# Reading a nanobody interface with a monooxygenase

The starting design is a 120-residue nanobody modelled against an antibiotic biosynthesis monooxygenase from Sphingomonadales.

Target sequence: MIIITGSASIAEESMAEALRIGCEHSARSRSEPGCISHNCYIDAEDRNVIRFYEQWQDMAAVQGHFAVPESQQFVGQINALADSPPKIELFRAEALDAPF

Starting design: EVQLVESGGGVVQPGRSLRLSCAASGFDLEFRDMHWVRQAPGKGLEWIGNIWLILPPFYNPSLKSLVTISRDDSTNTLYLQMNSLRAEDTAIYYCAREALGTPHHELDYWGKGTLVTVSS

Predicted starting complex, target first:
Amino acid sequence: MIIITGSASIAEESMAEALRIGCEHSARSRSEPGCISHNCYIDAEDRNVIRFYEQWQDMAAVQGHFAVPESQQFVGQINALADSPPKIELFRAEALDAPF
Amino acid sequence: EVQLVESGGGVVQPGRSLRLSCAASGFDLEFRDMHWVRQAPGKGLEWIGNIWLILPPFYNPSLKSLVTISRDDSTNTLYLQMNSLRAEDTAIYYCAREALGTPHHELDYWGKGTLVTVSS
Repeated sequence: MIIITGSASIAEESMAEALRIGCEHSARSRSEPGCISHNCYIDAEDRNVIRFYEQWQDMAAVQGHFAVPESQQFVGQINALADSPPKIELFRAEALDAPF
Repeated sequence: EVQLVESGGGVVQPGRSLRLSCAASGFDLEFRDMHWVRQAPGKGLEWIGNIWLILPPFYNPSLKSLVTISRDDSTNTLYLQMNSLRAEDTAIYYCAREALGTPHHELDYWGKGTLVTVSS
């Protein structure tokens, strides 16, 4: 499983637009092959930060997601609204049994 | 060993264009978040922009119309194209690599820089 975390700092006057396009992007992405989850959030401690949490089956699914023209358009739109570079991280992960 | 070597600096007349290069070794720059930063004489560091993977470059808004970041993965080289240069663009220009596994854009390796002097 691949986890993607994303964040972007967005000026207050642009935050409503960022959330709208972010939620559209998440909804579109959830129907893509190998998408386990994709959601858009506001940072509870910084309301000028939009966050994404994504789970993908494997790296092939991630590569397919990055190749989708609508995903590339979304990244361009977020870059245009951000006031500093977005932070994106990828992790190889597996679900664990609870130790308690 | 990780190394970053900037080149292409020098003296240039106002209004001209200049392309800086950053040759990377010890890692594949296409898989790392790479940055350009400059420092004018007597001033602090000014971030220019970054490039990562398939994402479009992100630029400092005050410089966006003047600069373009690109890379050539076959030569492991990062580029900074600067246009319509002004005297205020006189600075040491650095390329730098972002660290992995941090919540912020922390830069862990820096080149020695290349000096650009814009004078008539």

Residues are numbered sequentially along each chain, without an antibody numbering scheme. All structures and outcomes here come from computation, and none has been measured in an experiment.

The binder's CDR2 spans a helix, a loop and a strand of the target. Its Ile54, Leu55 and Pro56 lie along the helix, near target Phe66, Val75 and Asn79. Binder Phe58 rests against Asn79 and the following loop, while Trp52 covers target Ile88 and Leu90 on the strand. Framework Trp47 meets target Pro85. In CDR3, Glu98, Thr102, His104 and His105 gather around target Lys87.

Each round alters the reference, meaning the best design so far.

## Round 1

Problem: What does Phe58Tyr, which adds a hydroxyl to a ring in the binder's CDR2, do to the starting design?

Solution: Predicted affinity decreases. Phenylalanine lies against target Asn79, Ala82, Ser84, Pro85 and Pro86, whereas the tyrosine variant cannot be placed reliably. The site may suit an unsubstituted ring, but there are no new contacts to confirm this. Phe58 stays.

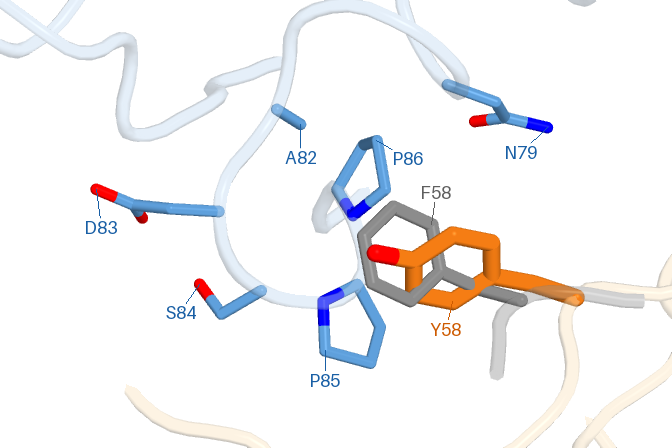
Phe58Tyr is shown beside target Asn79 and Ala82 to Pro86, with the old side chain gray, the new one orange and target residues blue. In every panel, a dashed line is a polar contact in that particular model; some don't hold up in repeat predictions, and the text doesn't count them.

## Round 2

Problem: How does the binder fare with Pro56Ser in CDR2 and Ala99Lys in CDR3 together?

Solution: It is more likely to bind, by the model. Serine gives up proline's contact with target Val75 but keeps the backbone hydrogen bond to Asn79. Binder residue 99 only grazes target Lys87, before and after. A freer CDR2 backbone might help, but the contacts do not explain the gain, and neither substitution can be credited alone. Both enter the reference.

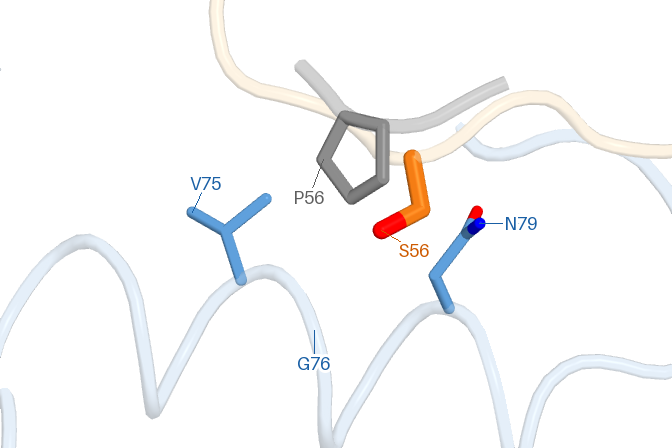
Pro56Ser is shown with target Val75, Gly76 and Asn79.

## Round 3

Problem: With Ser56 now nearby in CDR2, what is the effect of Phe58Tyr?

Solution: The model finds this variant less likely to bind. Tyrosine forms hydrogen bonds to the backbone of target Ala82 and Ser84, but loses phenylalanine's packing against Ala82, Asp83 and Pro86. The polar bonds apparently fail to repay the poorer fit, and the reference is unchanged.

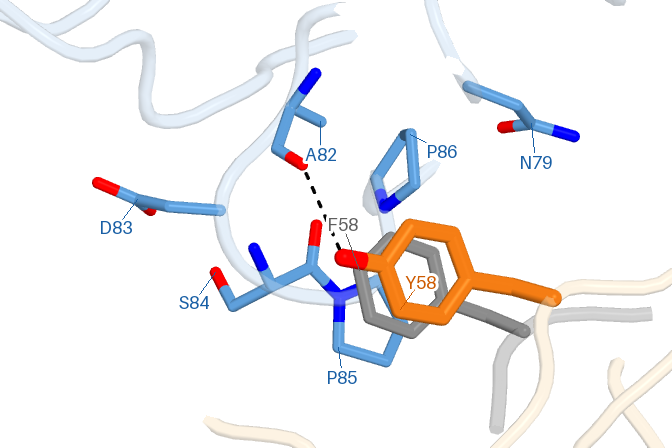
Phe58Tyr appears against target Asn79 and the loop from Ala82 to Pro86.

## Round 4

Problem: His105Phe exchanges a polar ring in the binder's CDR3 for a nonpolar one. What follows?

Solution: Predicted affinity decreases sharply. Histidine sits against target Pro85 and Lys87 and forms a hydrogen bond to the Pro85 backbone. With phenylalanine, no dependable bound arrangement emerges. Its ring cannot make that bond, which plausibly contributes to the loss. His105 is retained.

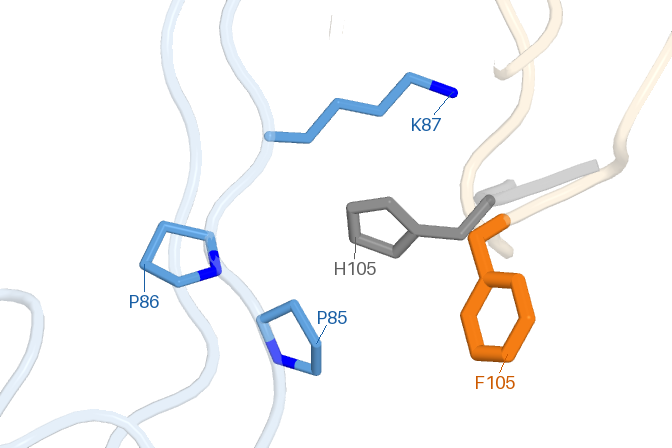
His105Phe is drawn with target Pro85, Pro86 and Lys87.

## Round 5

Problem: Glu30Asp shortens an acidic side chain in the binder's CDR1. Does the prediction move?

Solution: Predicted affinity is essentially unchanged. Neither residue holds a lasting contact with the target, and the charge is conserved. Neighboring binder Phe31 picks up contacts with target Met59 and Phe66, without a clear benefit. The reference keeps Glu30.

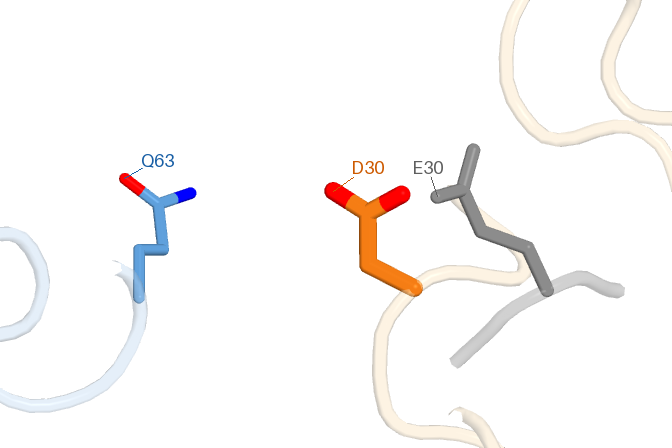
Glu30Asp is shown with target Gln63.

## Round 6

Problem: What happens when Asp33Tyr replaces a small acid in CDR1 with a hydroxyl-bearing ring?

Solution: Predicted affinity increases. Aspartate has no persistent partner on the target, while tyrosine lies against Ile88 and forms hydrogen bonds to the backbone of Pro86 and Ile88. Binder Phe31 also gains contact with target Met59, Gln63 and Leu90. Tyrosine seems to have the reach to engage the strand through both nonpolar surface and polar bonds. Tyr33 is carried forward.

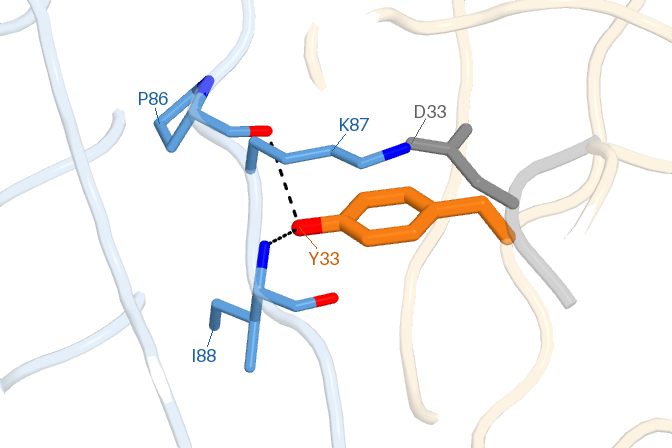
Asp33Tyr appears beside target Pro86, Lys87 and Ile88.

## Round 7

Problem: Gly101Pro and Pro103Ser together relocate a proline within CDR3. How does the design respond?

Solution: It becomes less likely to bind, by the model. Binder Gly101 only brushes target Glu89, whereas Pro101 rests on Phe91. Residue 103 remains marginal to target Lys87. Elsewhere, binder Asn50, Trp52 and Ile54 gain contacts, but Phe31, Leu55 and Phe58 lose theirs with target Gln63, Gln72 and Asn79, respectively. Moving the loop's rigid point may shift how the binder sits. Neither substitution is kept.

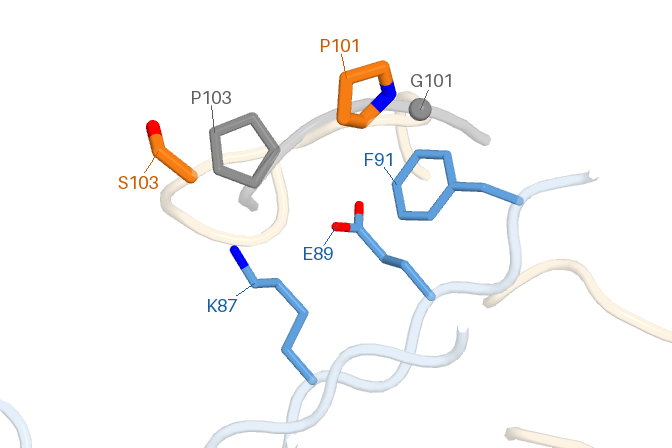
Gly101Pro and Pro103Ser are shown with target Lys87, Glu89 and Phe91.

## Round 8

Problem: What comes of Trp52Tyr, which puts a smaller aromatic residue in CDR2?

Solution: By the model, the variant is about as likely to bind as the reference. Tryptophan touches target Phe66 and Ile88, and tyrosine keeps only Ile88. Binder Ile54 takes up contact with Phe66, perhaps compensating, although Phe31 parts from target Met59, Gln63 and Leu90. With no clear gain, Trp52 remains.

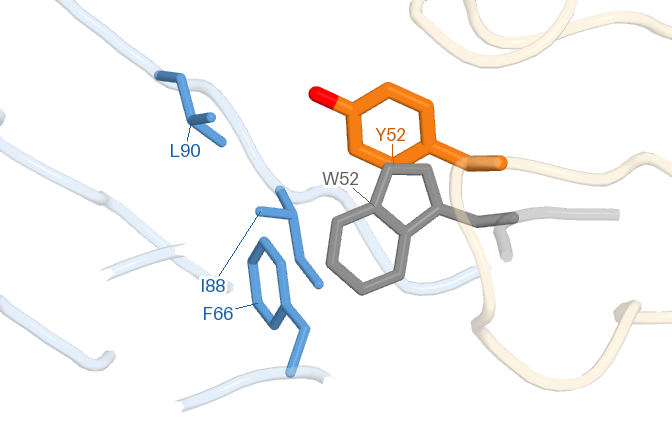
Trp52Tyr is drawn with target Phe66, Ile88 and Leu90.

## Round 9

Problem: Phe58Leu keeps this CDR2 position hydrophobic but removes its ring. What is the result?

Solution: The design is far less likely to bind, by the model. Phenylalanine stretches from target Asn79 across the loop to Pro86, while the leucine variant finds no trustworthy placement. Hydrophobicity alone seems insufficient, and a broad, flat face probably suits the loop's prolines better. Phe58 stays.

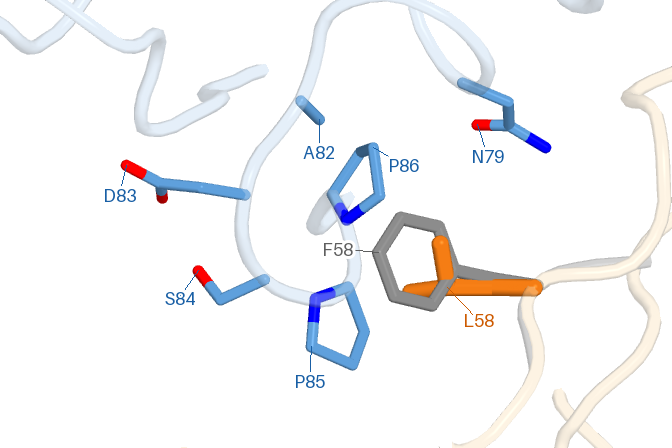
Phe58Leu is laid onto the earlier design's pose, beside target Asn79 and Ala82 to Pro86.

## Round 10

Problem: How does Phe58Tyr in CDR2 fare now that the reference carries Tyr33?

Solution: There is a large decrease in predicted affinity. Tyrosine again bonds to the backbone of target Ala82 and Ser84, and loses the packing against Ala82. Binder Tyr33, Trp52 and Ile54 add contacts, while Phe31 and Leu55 lose target Gln63 and Gln72, respectively. Fitting the hydroxyl in and stripping it of water may be costly, though the contacts do not account for the size of the drop. The reference stands.

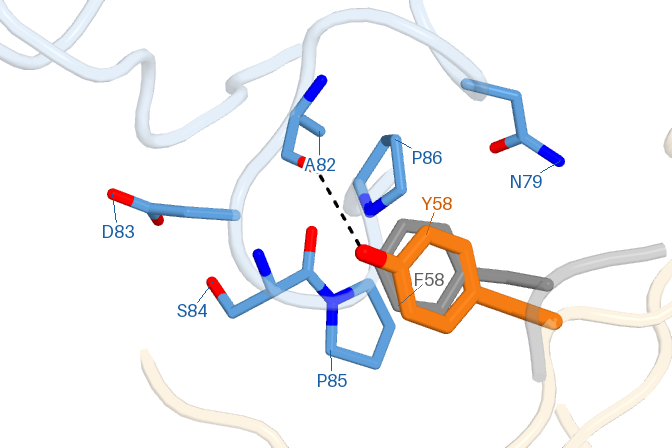
Phe58Tyr is shown with target Asn79, Ala82, Ser84, Pro85 and Pro86.

## Round 11

Problem: What do Thr102His and Pro103Gly do when made together in CDR3?

Solution: They decrease predicted affinity. The backbone hydrogen bond from binder Thr102 to target Lys87 disappears, and histidine merely skims Glu89. Gly103 makes a new backbone bond to target Glu89, and binder Tyr33 gains contact with Lys87. The lost bond or a floppier loop could be responsible, but the two substitutions cannot be separated. Both are set aside.

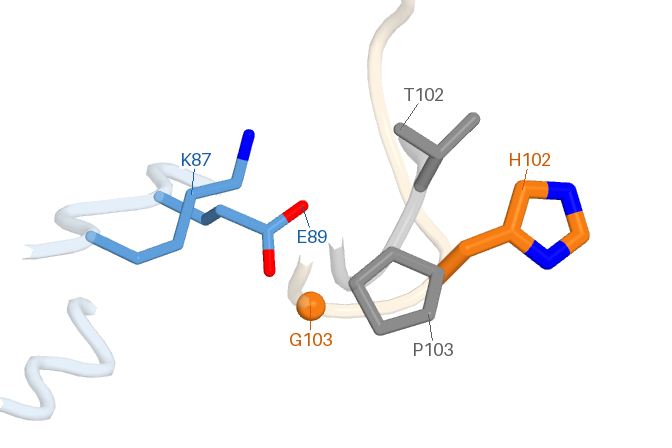
Thr102His and Pro103Gly appear with target Lys87 and Glu89.

## Round 12

Problem: What is the effect of Glu30Asp in a CDR1 that now contains Tyr33?

Solution: The model rates this design more likely to bind. In the reference, Glu30 forms a hydrogen bond to target Gln63, whereas the shorter aspartate has no stable target contact. Losing a bond does not explain the gain. Since the same substitution is neutral in round 5, its effect appears to depend on Tyr33. Asp30 joins the reference.

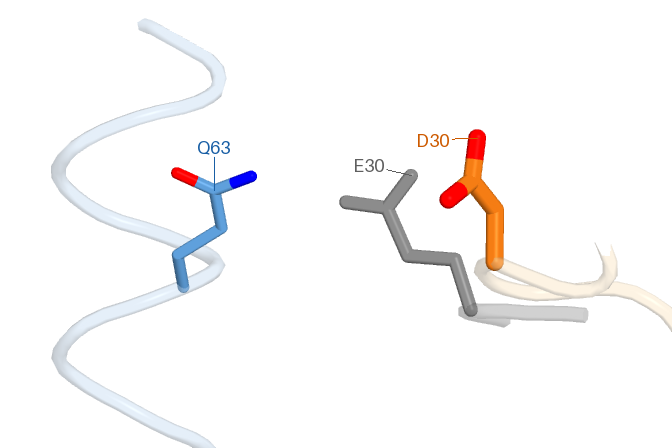
Glu30Asp is drawn with target Gln63.

## Round 13

Problem: Tyr33Trp enlarges an aromatic side chain in CDR1. How does the prediction respond?

Solution: Predicted affinity decreases. Tryptophan keeps the packing and backbone hydrogen bond at target Ile88 and adds contact with Lys87, while binder Leu55 reaches target Phe66. However, the bond to the Pro86 backbone is gone. Tyrosine's hydroxyl can both donate and accept hydrogen bonds, which may suit this backbone better than tryptophan's donor-only ring nitrogen. Tyr33 is retained.

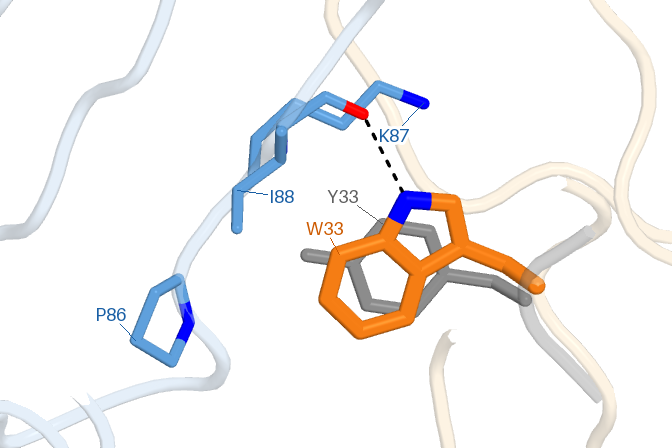
Tyr33Trp is shown beside target Pro86, Lys87 and Ile88.

## Round 14

Problem: Pro57Tyr and Phe58Ser place an aromatic ring one position earlier in CDR2. What happens?

Solution: Predicted affinity decreases steeply. Of phenylalanine's target partners, serine keeps only Pro85, and Tyr57, like proline, hardly reaches Asn79. Binder Ser56 trades its backbone bond to Asn79 for a side-chain one, and Leu55 gains target Phe66. Uncovering the target loop is a likely cause, though Pro57Tyr may contribute. Neither substitution is kept.

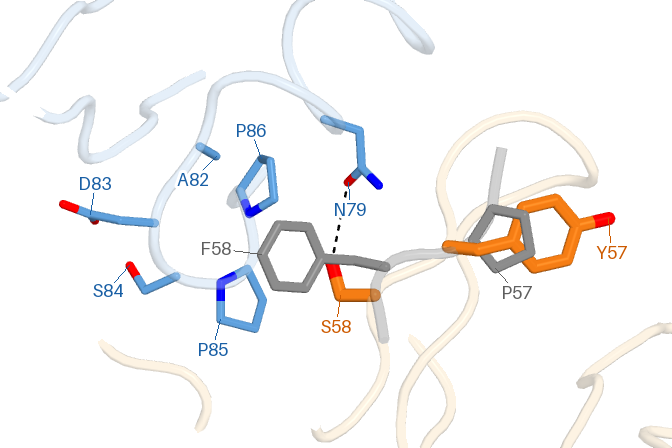
Pro57Tyr and Phe58Ser appear with target Asn79 and Ala82 to Pro86.

## Round 15

Problem: What does the larger ring system of Phe58Trp do in CDR2?

Solution: It makes the design much less likely to bind, by the model. Tryptophan keeps phenylalanine's partners, adds target Asp83 and forms a hydrogen bond to Asn79. Binder Tyr33 and Ile54 also gain packing. Yet Tyr33 loses its bond to the target Ile88 backbone, and binder Phe31 and Trp47 lose Val62 and Pro85, respectively. The extra bulk may push other parts of the binder out of place. Phe58 remains.

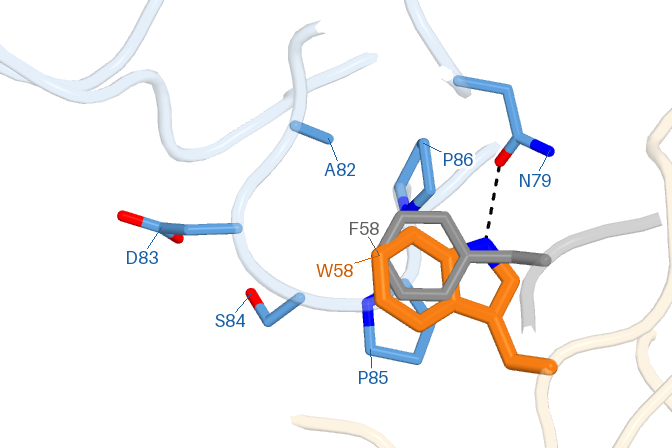
Phe58Trp is drawn against target Asn79 and Ala82 to Pro86.

## Round 16

Problem: Tyr33Lys puts a flexible, positively charged side chain in CDR1. How does it compare?

Solution: Predicted affinity decreases greatly. Tyrosine lies on target Ile88 and bonds to the backbone of Pro86 and Ile88, whereas the lysine variant yields no reliable complex. Lysine lacks the rigid ring and might be repelled by nearby target Lys87. The reference is unchanged.

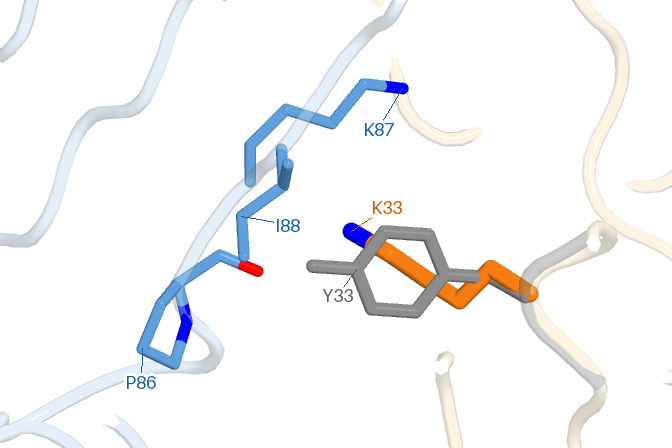
Tyr33Lys is laid onto the earlier design's pose, beside target Pro86, Lys87 and Ile88.

## The final design and what the target wants

The best design is the one from round 12, carrying Glu30Asp, Asp33Tyr, Pro56Ser and Ala99Lys. Its interface is modelled with confidence, and its predicted affinity is far above that of the start.

Final design: EVQLVESGGGVVQPGRSLRLSCAASGFDLDFRYMHWVRQAPGKGLEWIGNIWLILSPFYNPSLKSLVTISRDDSTNTLYLQMNSLRAEDTAIYYCAREKLGTPHHELDYWGKGTLVTVSS

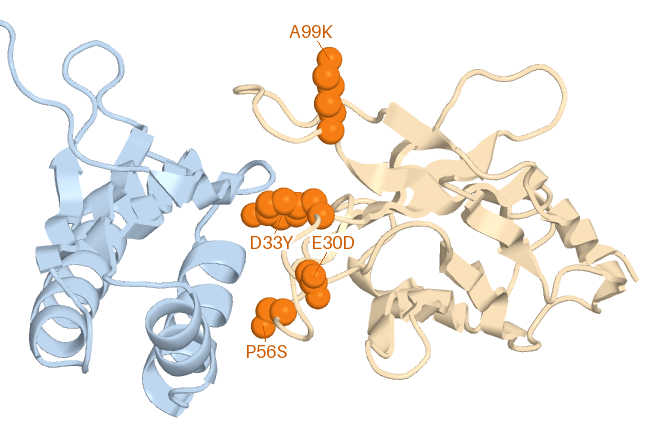
The final complex is shown with the target pale blue, the binder pale orange and the side chains that differ from the start as orange spheres.

The predictions favor a binder that closely fits the target's loop and strand from Ala82 to Ile88. At binder position 58 they favor phenylalanine, whose plain ring covers the loop. At 33 they favor tyrosine and at 105 histidine, rings that both pack against the target and form hydrogen bonds to its backbone.

Around these, the best design holds target Lys87 through a salt bridge from Glu98 and backbone bonds from Thr102 and His104. Binder Phe31, Trp52, Leu53 and Leu55 cover largely nonpolar surface on the helices and strand, and Trp47 meets target Pro85. Tyrosine is tolerated at binder position 52, aspartate is preferred at 30 once Tyr33 is present, and Ser56 and Lys99 are supported only as a pair.

The predictions disfavor a hydroxylated, larger or nonaromatic residue at 58, tryptophan or lysine at 33, phenylalanine at 105, and both paired changes within 101 to 103. Added contacts alone are a poor guide here, since several variants gain them while predicted affinity falls.